Client: My target is a RusA family crossover junction endodeoxyribonuclease from an unclassified Brevibacillus, or possibly one domain of it: MTKDSAAKKFLFSIDPMGAVRTTRRQQYVDERAIRYRDYKLIIAHSALDQMRGTAKLTTALALKIVFIMPIPASWSKKKRWDALDKPHTSTPDLDNLIKGCTDALNKVVWLDDKQIVSVEATKVYGFEPRIELYVTELRGQTG

The starting design is a 67-residue minibinder: DDDDDDDDDEEVDKVFDALQALSKQIREAAEEARRSGNPGYAVDVAIALFRIIDALVRAFKEAMEQQ

Folding the sequences together gives this model.
Amino acid sequence: MTKDSAAKKFLFSIDPMGAVRTTRRQQYVDERAIRYRDYKLIIAHSALDQMRGTAKLTTALALKIVFIMPIPASWSKKKRWDALDKPHTSTPDLDNLIKGCTDALNKVVWLDDKQIVSVEATKVYGFEPRIELYVTELRGQTG
Amino acid sequence: DDDDDDDDDEEVDKVFDALQALSKQIREAAEEARRSGNPGYAVDVAIALFRIIDALVRAFKEAMEQQ
């Protein structure tokens, strides 16, 4: 029964950003920490809109996340063309991207991050920077 | 040196610009549809259209490499 639920799909039209770890003092003066907080608020607000009033998920969850990263505008058009649909192998690290995304959605889409039992994530270049998120409820029960 | 490289660059530029413009239109249409009252369908349609853009990029890259 673990794959019987249709995935909920979310689309966040935003440049993906990695989690920023700061001390309590730094979060009030560090511009990266401020941008990260704003990033999480934008994603959370968009997710609430996309939930359309449905309740937060309470089950075990499997996530699939595709991070579509911007192609540097400083690259030649040929280099940008070659990069399209290719793996993104630069900063930010994929684990930081996952953490940033799940931090933003904690207590918004699901009750607690500990519900997440598997994650499949990919980081690639694309035209429109965005996050594509697929959330599958895992209801383990024989029927 | 290769005069063909200059022609290929112009063709790549045109394809790049067209697909980039289409991708932007998909995002804008999805945002408008969300505002106007069908946000769930807007996401499904936008993701499907982005997958088509990905397939076109791959097809054009393959076609250009065979020449």
């Amino acid at each position: 029964m673990t794959k019987d639920s249709a995935a909920k799909k979310f689309l966040f039209s935003i440049d993906p950003m990695g989690a920023v770890r700061t001390t309590r003092r730094q979060q009030y003066v560090d511009e990266r920490a401020i941008r990260y907080r704003d990033y999480k608020l934008i994603i959370a607000h968009s997710a609430l809109d996309q939930m359309r009033g449905t309740a937060k998920l309470t089950t075990a969850l499997a996530l699939k996340i595709v991070f579509i990263m911007p192609i540097p505008a400083s690259w030649s058009k040929k280099k940008r063309w070659d990069a399209l649909d290719k793996p993104h192998t630069s900063t930010p690290d994929l684990d930081n991207l996952i953490k940033g995304c799940t931090d933003a959605l904690n207590k918004v889409v699901w009750l607690d991050d500990k519900q997440i039992v598997s994650v499949e994530a990919t980081k690639v270049y694309g035209f429109e920077p965005r996050i594509e998120l697929y959330v599958t409820e895992l209801r383990g029960q024989t029927g | 040196d290769d005069d063909d490289d200059d022609d290929d660059d112009e063709e790549v530029d045109k394809v790049f610009d067209a697909l980039q413009a289409l991708s932007k239109q998909i995002r804008e249409a999805a945002e408008e549809a969300r505002r106007s009252g069908n946000p769930g369908y807007a996401v499904d349609v936008a993701i499907a259209l982005f997958r088509i853009i990905d397939a076109l990029v791959r097809a054009f890259k393959e076609a250009m490499e065979q020449q």

Where do the two meet?

Consultant: The binder lays two helices across the target. The site includes the target's Lys77, Arg80 and Trp81 on a helix, Leu84, Asp85, Phe127 and Glu128 in loops, and Lys9, Leu11, Arg130 and Glu132 on strands. Every structure and binding effect here is computed, with none measured by experiment. Each mutant is compared with the template, meaning the best design so far, which to begin with is your starting sequence.

Client: What happens with p.Asp9Ser and p.Ile47Thr together?

Consultant: The pair is predicted to be very harmful. The binder's Asp9 only grazes target Lys78, and serine makes no lasting contact. Ile47, on the second helix, rests against the target's Lys9, Glu132 and Tyr134, whereas threonine touches Leu11 instead. Binder Pro39 also loses target Arg52, and a new salt bridge from binder Asp54 to target Arg130 does not rescue the mutant. Shrinking a nonpolar contact is a plausible cause, but this mutant cannot separate the changes.

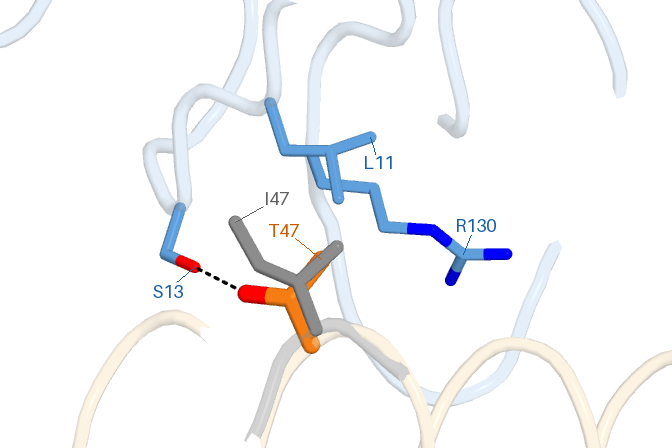
Close-up of p.Ile47Thr near target Leu11, Ser13 and Arg130, with the old binder laid onto the new pose, the old side chain gray, the new one orange and target residues blue. Throughout, dashed lines are the polar contacts of just the one model drawn; the text follows the consensus of the predictions, so the two can differ.

Client: And p.Val57Thr?

Consultant: It ranks far lower. Val57, on the binder's second helix, sits against target Leu84. With threonine the complex cannot be placed reliably, so there are no new contacts to read. The two side chains are similar in size, which suggests that a hydroxyl in place of a methyl suits this oily spot poorly.

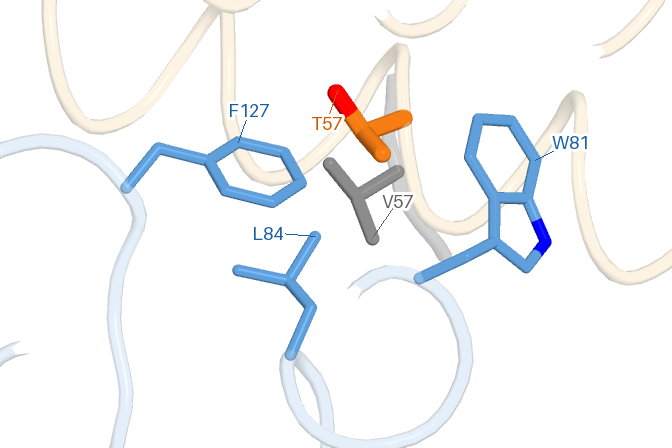
The p.Val57Thr change with target Trp81, Leu84 and Phe127.

Client: How does p.Phe16Gly fare with p.Ala46Val?

Consultant: That is a large predicted loss, again without a trustworthy pose. In the template, Phe16 on the first helix nestles among the target's Lys77, Arg80, Trp81, Leu84 and Phe127, while Ala46 just brushes target Leu11. Glycine removes the whole ring and tends to destabilize helices, so it is the likelier culprit, although the bulkier valine may contribute.

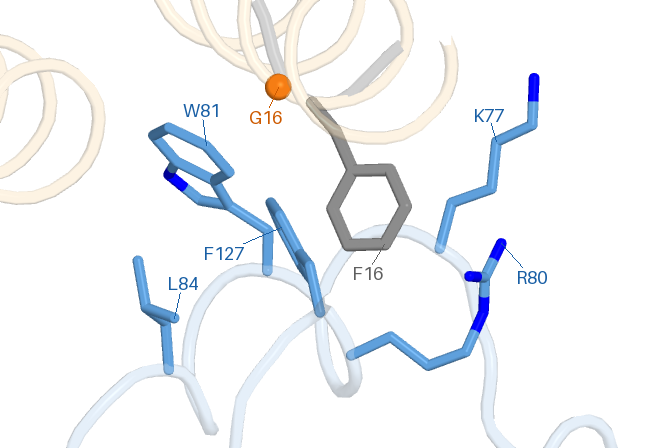
The p.Phe16Gly change with target Lys77, Arg80, Trp81, Leu84 and Phe127.

Client: What about p.Tyr41Glu?

Consultant: It is predicted to improve binding, and this mutant becomes the template. The position is on the binder's second helix, where neither tyrosine nor glutamate keeps in touch with the target, so the contacts do not explain the gain.

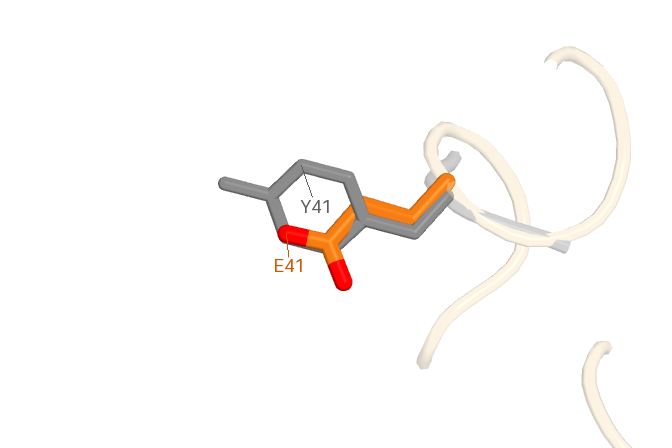
The p.Tyr41Glu change, with no target residue close enough to draw.

Client: Suppose p.Ala30Phe and p.Arg34Glu are added.

Consultant: The mutant comes out ahead in the prediction, and both changes join p.Tyr41Glu in the template. On the first helix, Ala30 has no stable partner, but phenylalanine reaches target Leu11. Arg34 leans on target Gln50, whereas glutamate hydrogen-bonds to both Gln50 and Ser46. Elsewhere, binder Glu31 gains a hydrogen bond to target Ser13 and binder Leu19 meets target Trp81, while a few contacts fade, including binder Phe50 with Leu11. A ring against leucine and a carboxylate beside hydrogen-bond donors both make chemical sense, but neither change can take the credit alone.

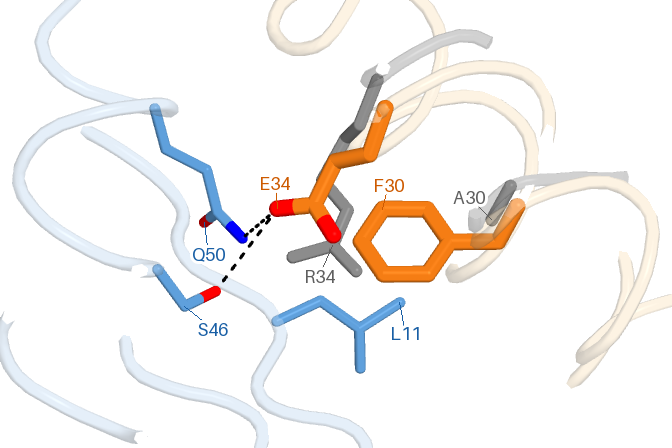
The p.Arg34Glu and p.Ala30Phe changes with target Leu11, Ser46 and Gln50.

Client: What do p.Val12Ile and p.Asn38Lys do?

Consultant: Together they are predicted to be harmless, with no gain, so the template stays. Isoleucine lies against target Trp81 as valine does, though binder Leu19 slips away from that ring. Position 38, in the binder's loop, has no regular partner as either asparagine or lysine.

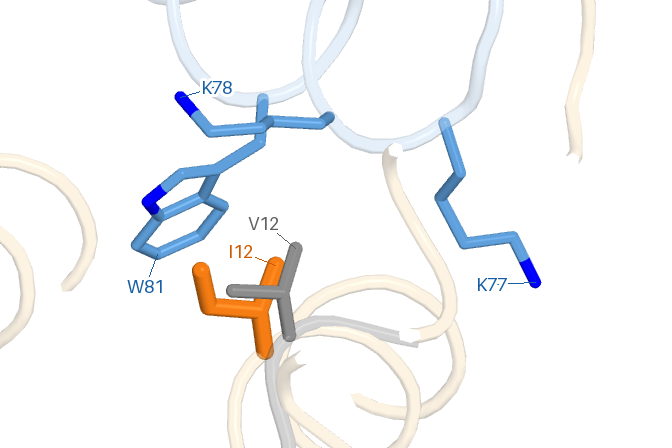
The p.Val12Ile change with target Lys77, Lys78 and Trp81.

Client: And p.Val12Ile alone?

Consultant: It ranks about level with the template and is not kept. Both side chains meet target Trp81 from the first helix, so the extra carbon apparently fits without adding anything useful.

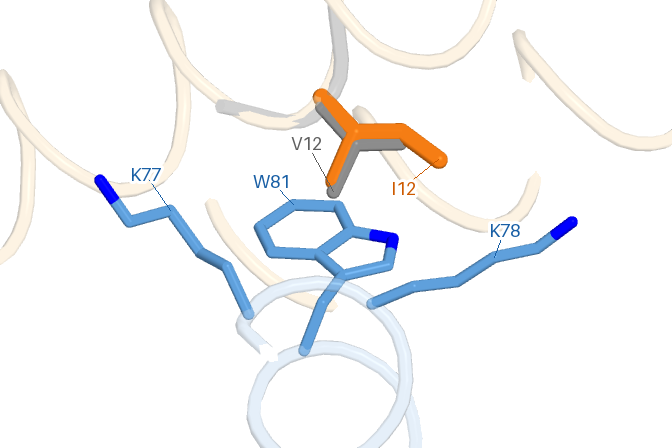
The p.Val12Ile change beside target Lys77, Lys78 and Trp81.

Client: How about p.Phe16Val?

Consultant: That is predicted to impair binding. Valine keeps the target's Trp81 and Phe127 but no longer reaches Lys77, Arg80 or Leu84. Binder Leu19 also loses Trp81, although binder Ile47 picks up target Tyr134. I infer that being nonpolar is not enough here, and that the side chain needs the breadth of a ring to span the patch.

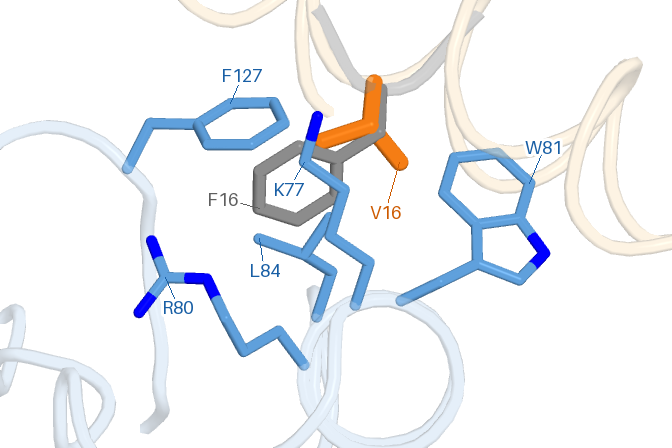
The p.Phe16Val change with target Lys77, Arg80, Trp81, Leu84 and Phe127.

Client: What is the result for p.Glu28Asp?

Consultant: The prediction is essentially unchanged, and so is the template. Neither acid engages the target from this position on the first helix, and the charge is preserved. A contact appears between binder Ile47 and target Tyr134, with no evident benefit.

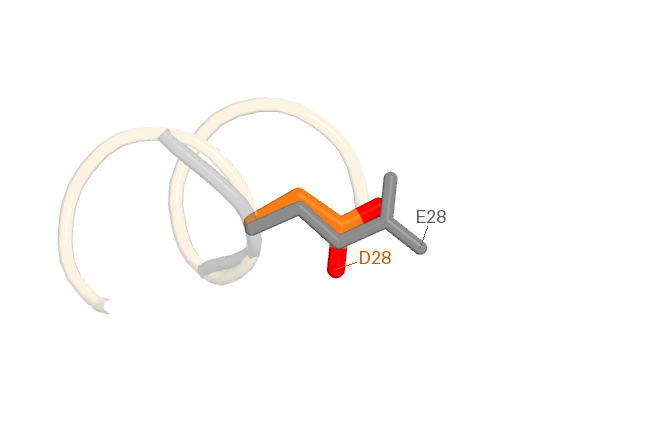
The p.Glu28Asp change, with no target residue near enough to show.

Client: Does p.Pro39Gly make a difference?

Consultant: It is predicted to be harmless, though not helpful, and is left out. Pro39, at the start of the binder's second helix, touches the target's Asp49, Gln50 and Arg52, while glycine only skims Gln50. Those contacts seem dispensable, a reminder that touching the target does not prove a residue matters.

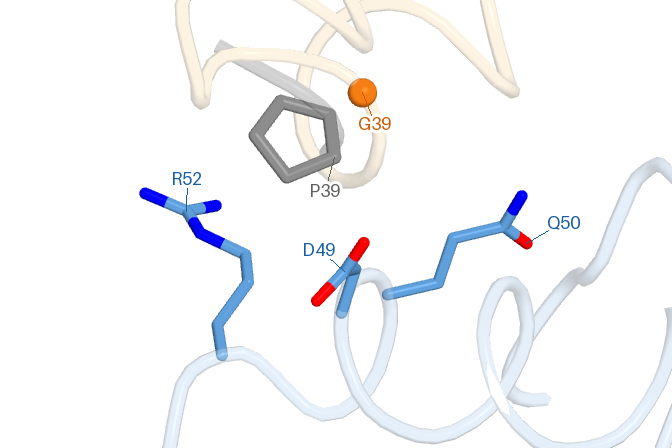
The p.Pro39Gly change with target Asp49, Gln50 and Arg52.

Client: What of p.Lys61Leu?

Consultant: The mutant falls far behind in the prediction. From the second helix, Lys61 lies along the target's Trp81 and Asp82 and hydrogen-bonds to the backbone of Trp81, Asp82 and Leu84. Leucine retains only the contact with Trp81, and binder Met64 loses its hold on that residue. Lysine's amine probably caps the carbonyls exposed where the target helix ends, which leucine cannot do. That appears to outweigh any repulsion from nearby target Lys86.

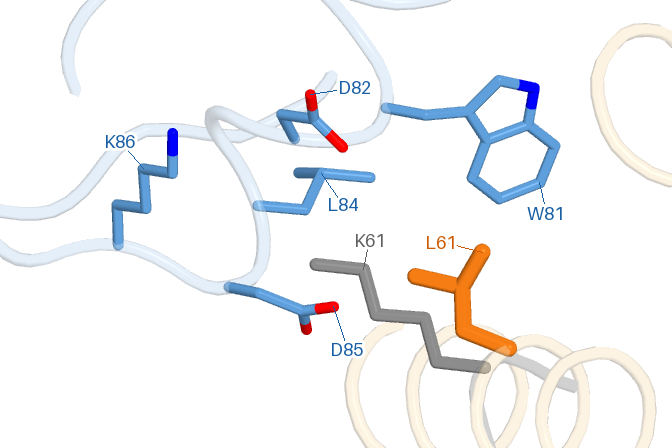
The p.Lys61Leu change with target Trp81, Asp82, Leu84, Asp85 and Lys86.

Client: And p.Asp9Asn?

Consultant: It is neutral in the prediction and is not carried forward. The aspartate's faint contact with target Lys78 disappears, as does that of binder Leu19 with target Trp81. The charge at position 9 seems unimportant, which points toward p.Ile47Thr in the earlier pair, although serine itself is never examined alone.

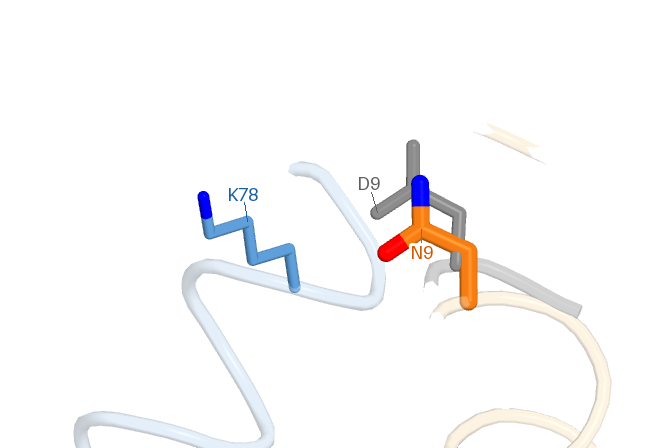
The p.Asp9Asn change with target Lys78.

Client: Where does p.Arg27Met rank?

Consultant: It ranks about the same, so arginine stays. On the first helix, Arg27 forms a salt bridge with target Glu128. Methionine gives that up but lies against the target's Ser13, Glu128 and Arg130, and binder Ile47 gains target Tyr134. Either the broader packing compensates or the salt bridge contributes little.

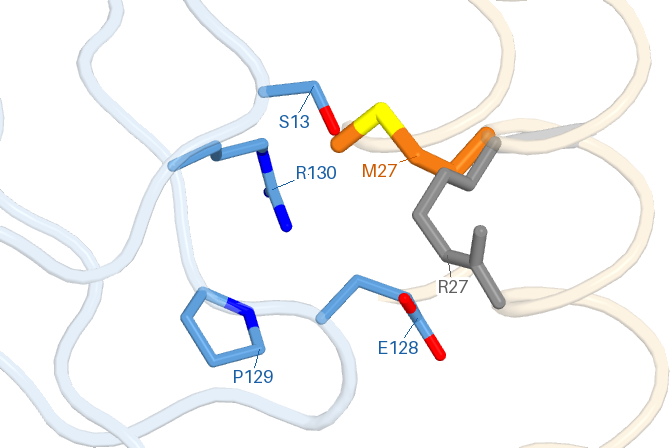
The p.Arg27Met change with target Ser13, Glu128, Pro129 and Arg130.

Client: What does p.Phe50Leu do?

Consultant: It is predicted to impair binding severely. Phe50, on the binder's second helix, covers the target's Glu128 and Arg130, whereas leucine reaches only Arg130. A flat ring can lie along these long side chains and may interact favorably with arginine's positive charge. Leucine is hydrophobic too, but probably lacks the shape and aromatic face for this spot.

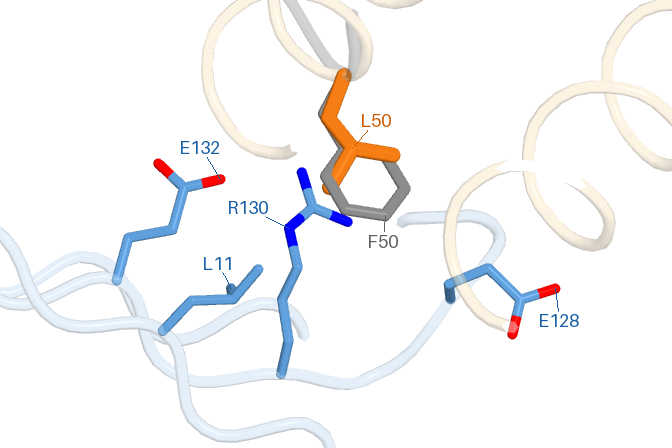
The p.Phe50Leu change with target Leu11, Glu128, Arg130 and Glu132.

Client: How does p.Val12Ile do alongside p.Ser23Phe?

Consultant: The result is a large predicted loss. Isoleucine still meets target Trp81. Ser23, on the first helix, touches target Phe127, and phenylalanine extends to Glu128 as well. Binder Phe50 gains target Leu11 and binder Asp54 pairs with target Arg130, but the binder's Phe16, Leu19 and Glu31 lose the target's Leu84, Trp81 and Ser13, respectively. Since p.Val12Ile alone is neutral, the new ring is probably responsible, perhaps by crowding a tight space and shifting the helix.

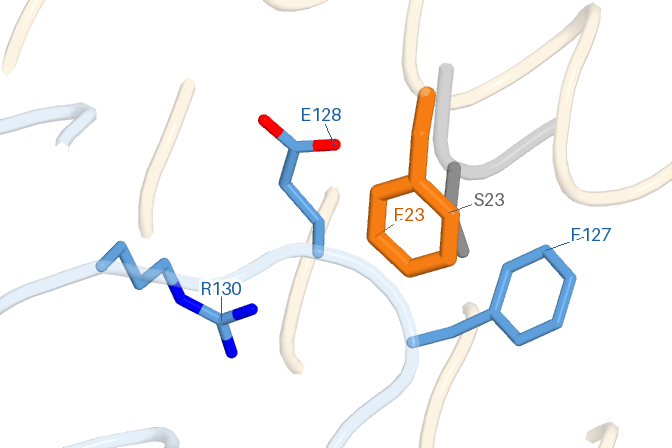
The p.Ser23Phe change with target Phe127, Glu128 and Arg130.

Client: What about p.Phe16Val with p.Phe60Val?

Consultant: This mutant ranks far lower. Val16 again keeps only the target's Trp81 and Phe127. Position 60, on the second helix, still touches Trp81 as valine, and the binder's Asp54 and Lys61 are no longer close to like charges on the target. Yet the predicted loss exceeds that of p.Phe16Val alone, suggesting that the ring of Phe60 matters, at least once Phe16 is gone.

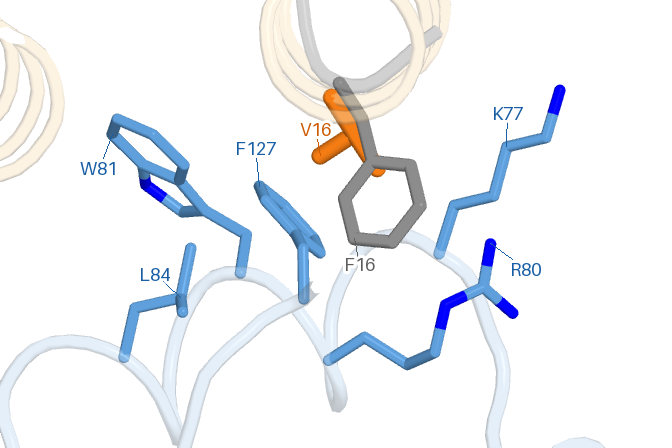
The p.Phe16Val change in this pair, with target Lys77, Arg80, Trp81, Leu84 and Phe127.

Client: And p.Phe16Val with p.Val57Thr?

Consultant: That combination is predicted to be very harmful. Val16 shows the same shortened reach, while Thr57 touches the target's Trp81 and Leu84 just as the template's valine does. Binder Leu19 loses Trp81 and binder Ser23 loses target Phe127, though binder Arg51 gains a hydrogen bond to target Tyr134. Each change ranks lower alone as well. Threonine keeps its neighbors here, which fits the idea that its polarity is the trouble.

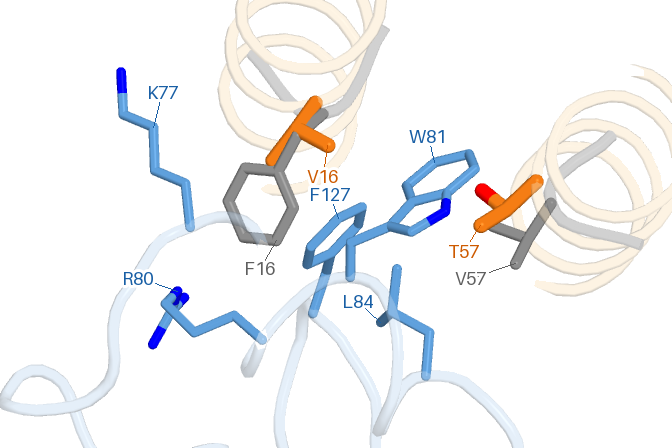
The p.Phe16Val and p.Val57Thr changes with target Lys77, Arg80, Trp81, Leu84 and Phe127.

Client: Which design is best overall?

Consultant: The template carrying p.Ala30Phe, p.Arg34Glu and p.Tyr41Glu. It ranks far higher than the start and its interface is predicted with confidence, though whether it really binds is unknown. Its sequence is: DDDDDDDDDEEVDKVFDALQALSKQIREAFEEAERSGNPGEAVDVAIALFRIIDALVRAFKEAMEQQ

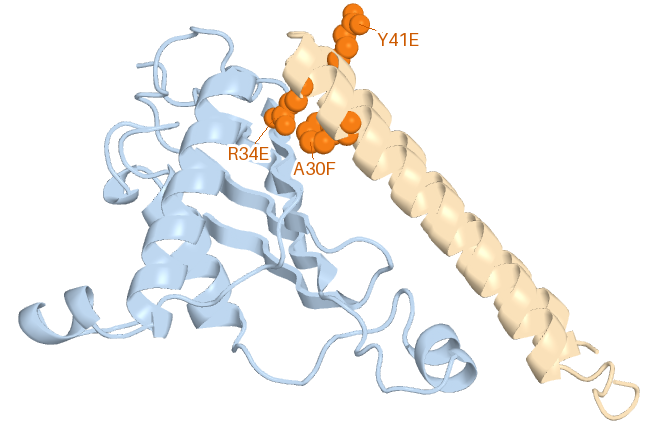
The whole final complex, with the target pale blue, the binder pale orange and the side chains that differ from the start as orange spheres.

Client: So what does this target want from a binder?

Consultant: The predictions favor nonpolar cover for the target's Trp81, Leu84 and Phe127, with a broad aromatic at binder position 16, valine at 57 and probably a ring at 60. They favor binder Lys61 donating hydrogen bonds to the neighboring target backbone, Phe50 across target Glu128 and Arg130, and probably Ile47 against the target's strands. The binder's Phe30 and Glu34 are favored as a pair, extending the interface to target Leu11, Ser46 and Gln50, and Glu41 is favored for reasons the contacts do not reveal.

Binder positions 9, 12, 27, 28, 38 and 39 tolerate the substitutions discussed, apart from the unresolved serine at 9. The predictions argue against shrinking the central aromatics, putting a hydroxyl at 57, removing the amine at 61 or adding a bulky ring at 23.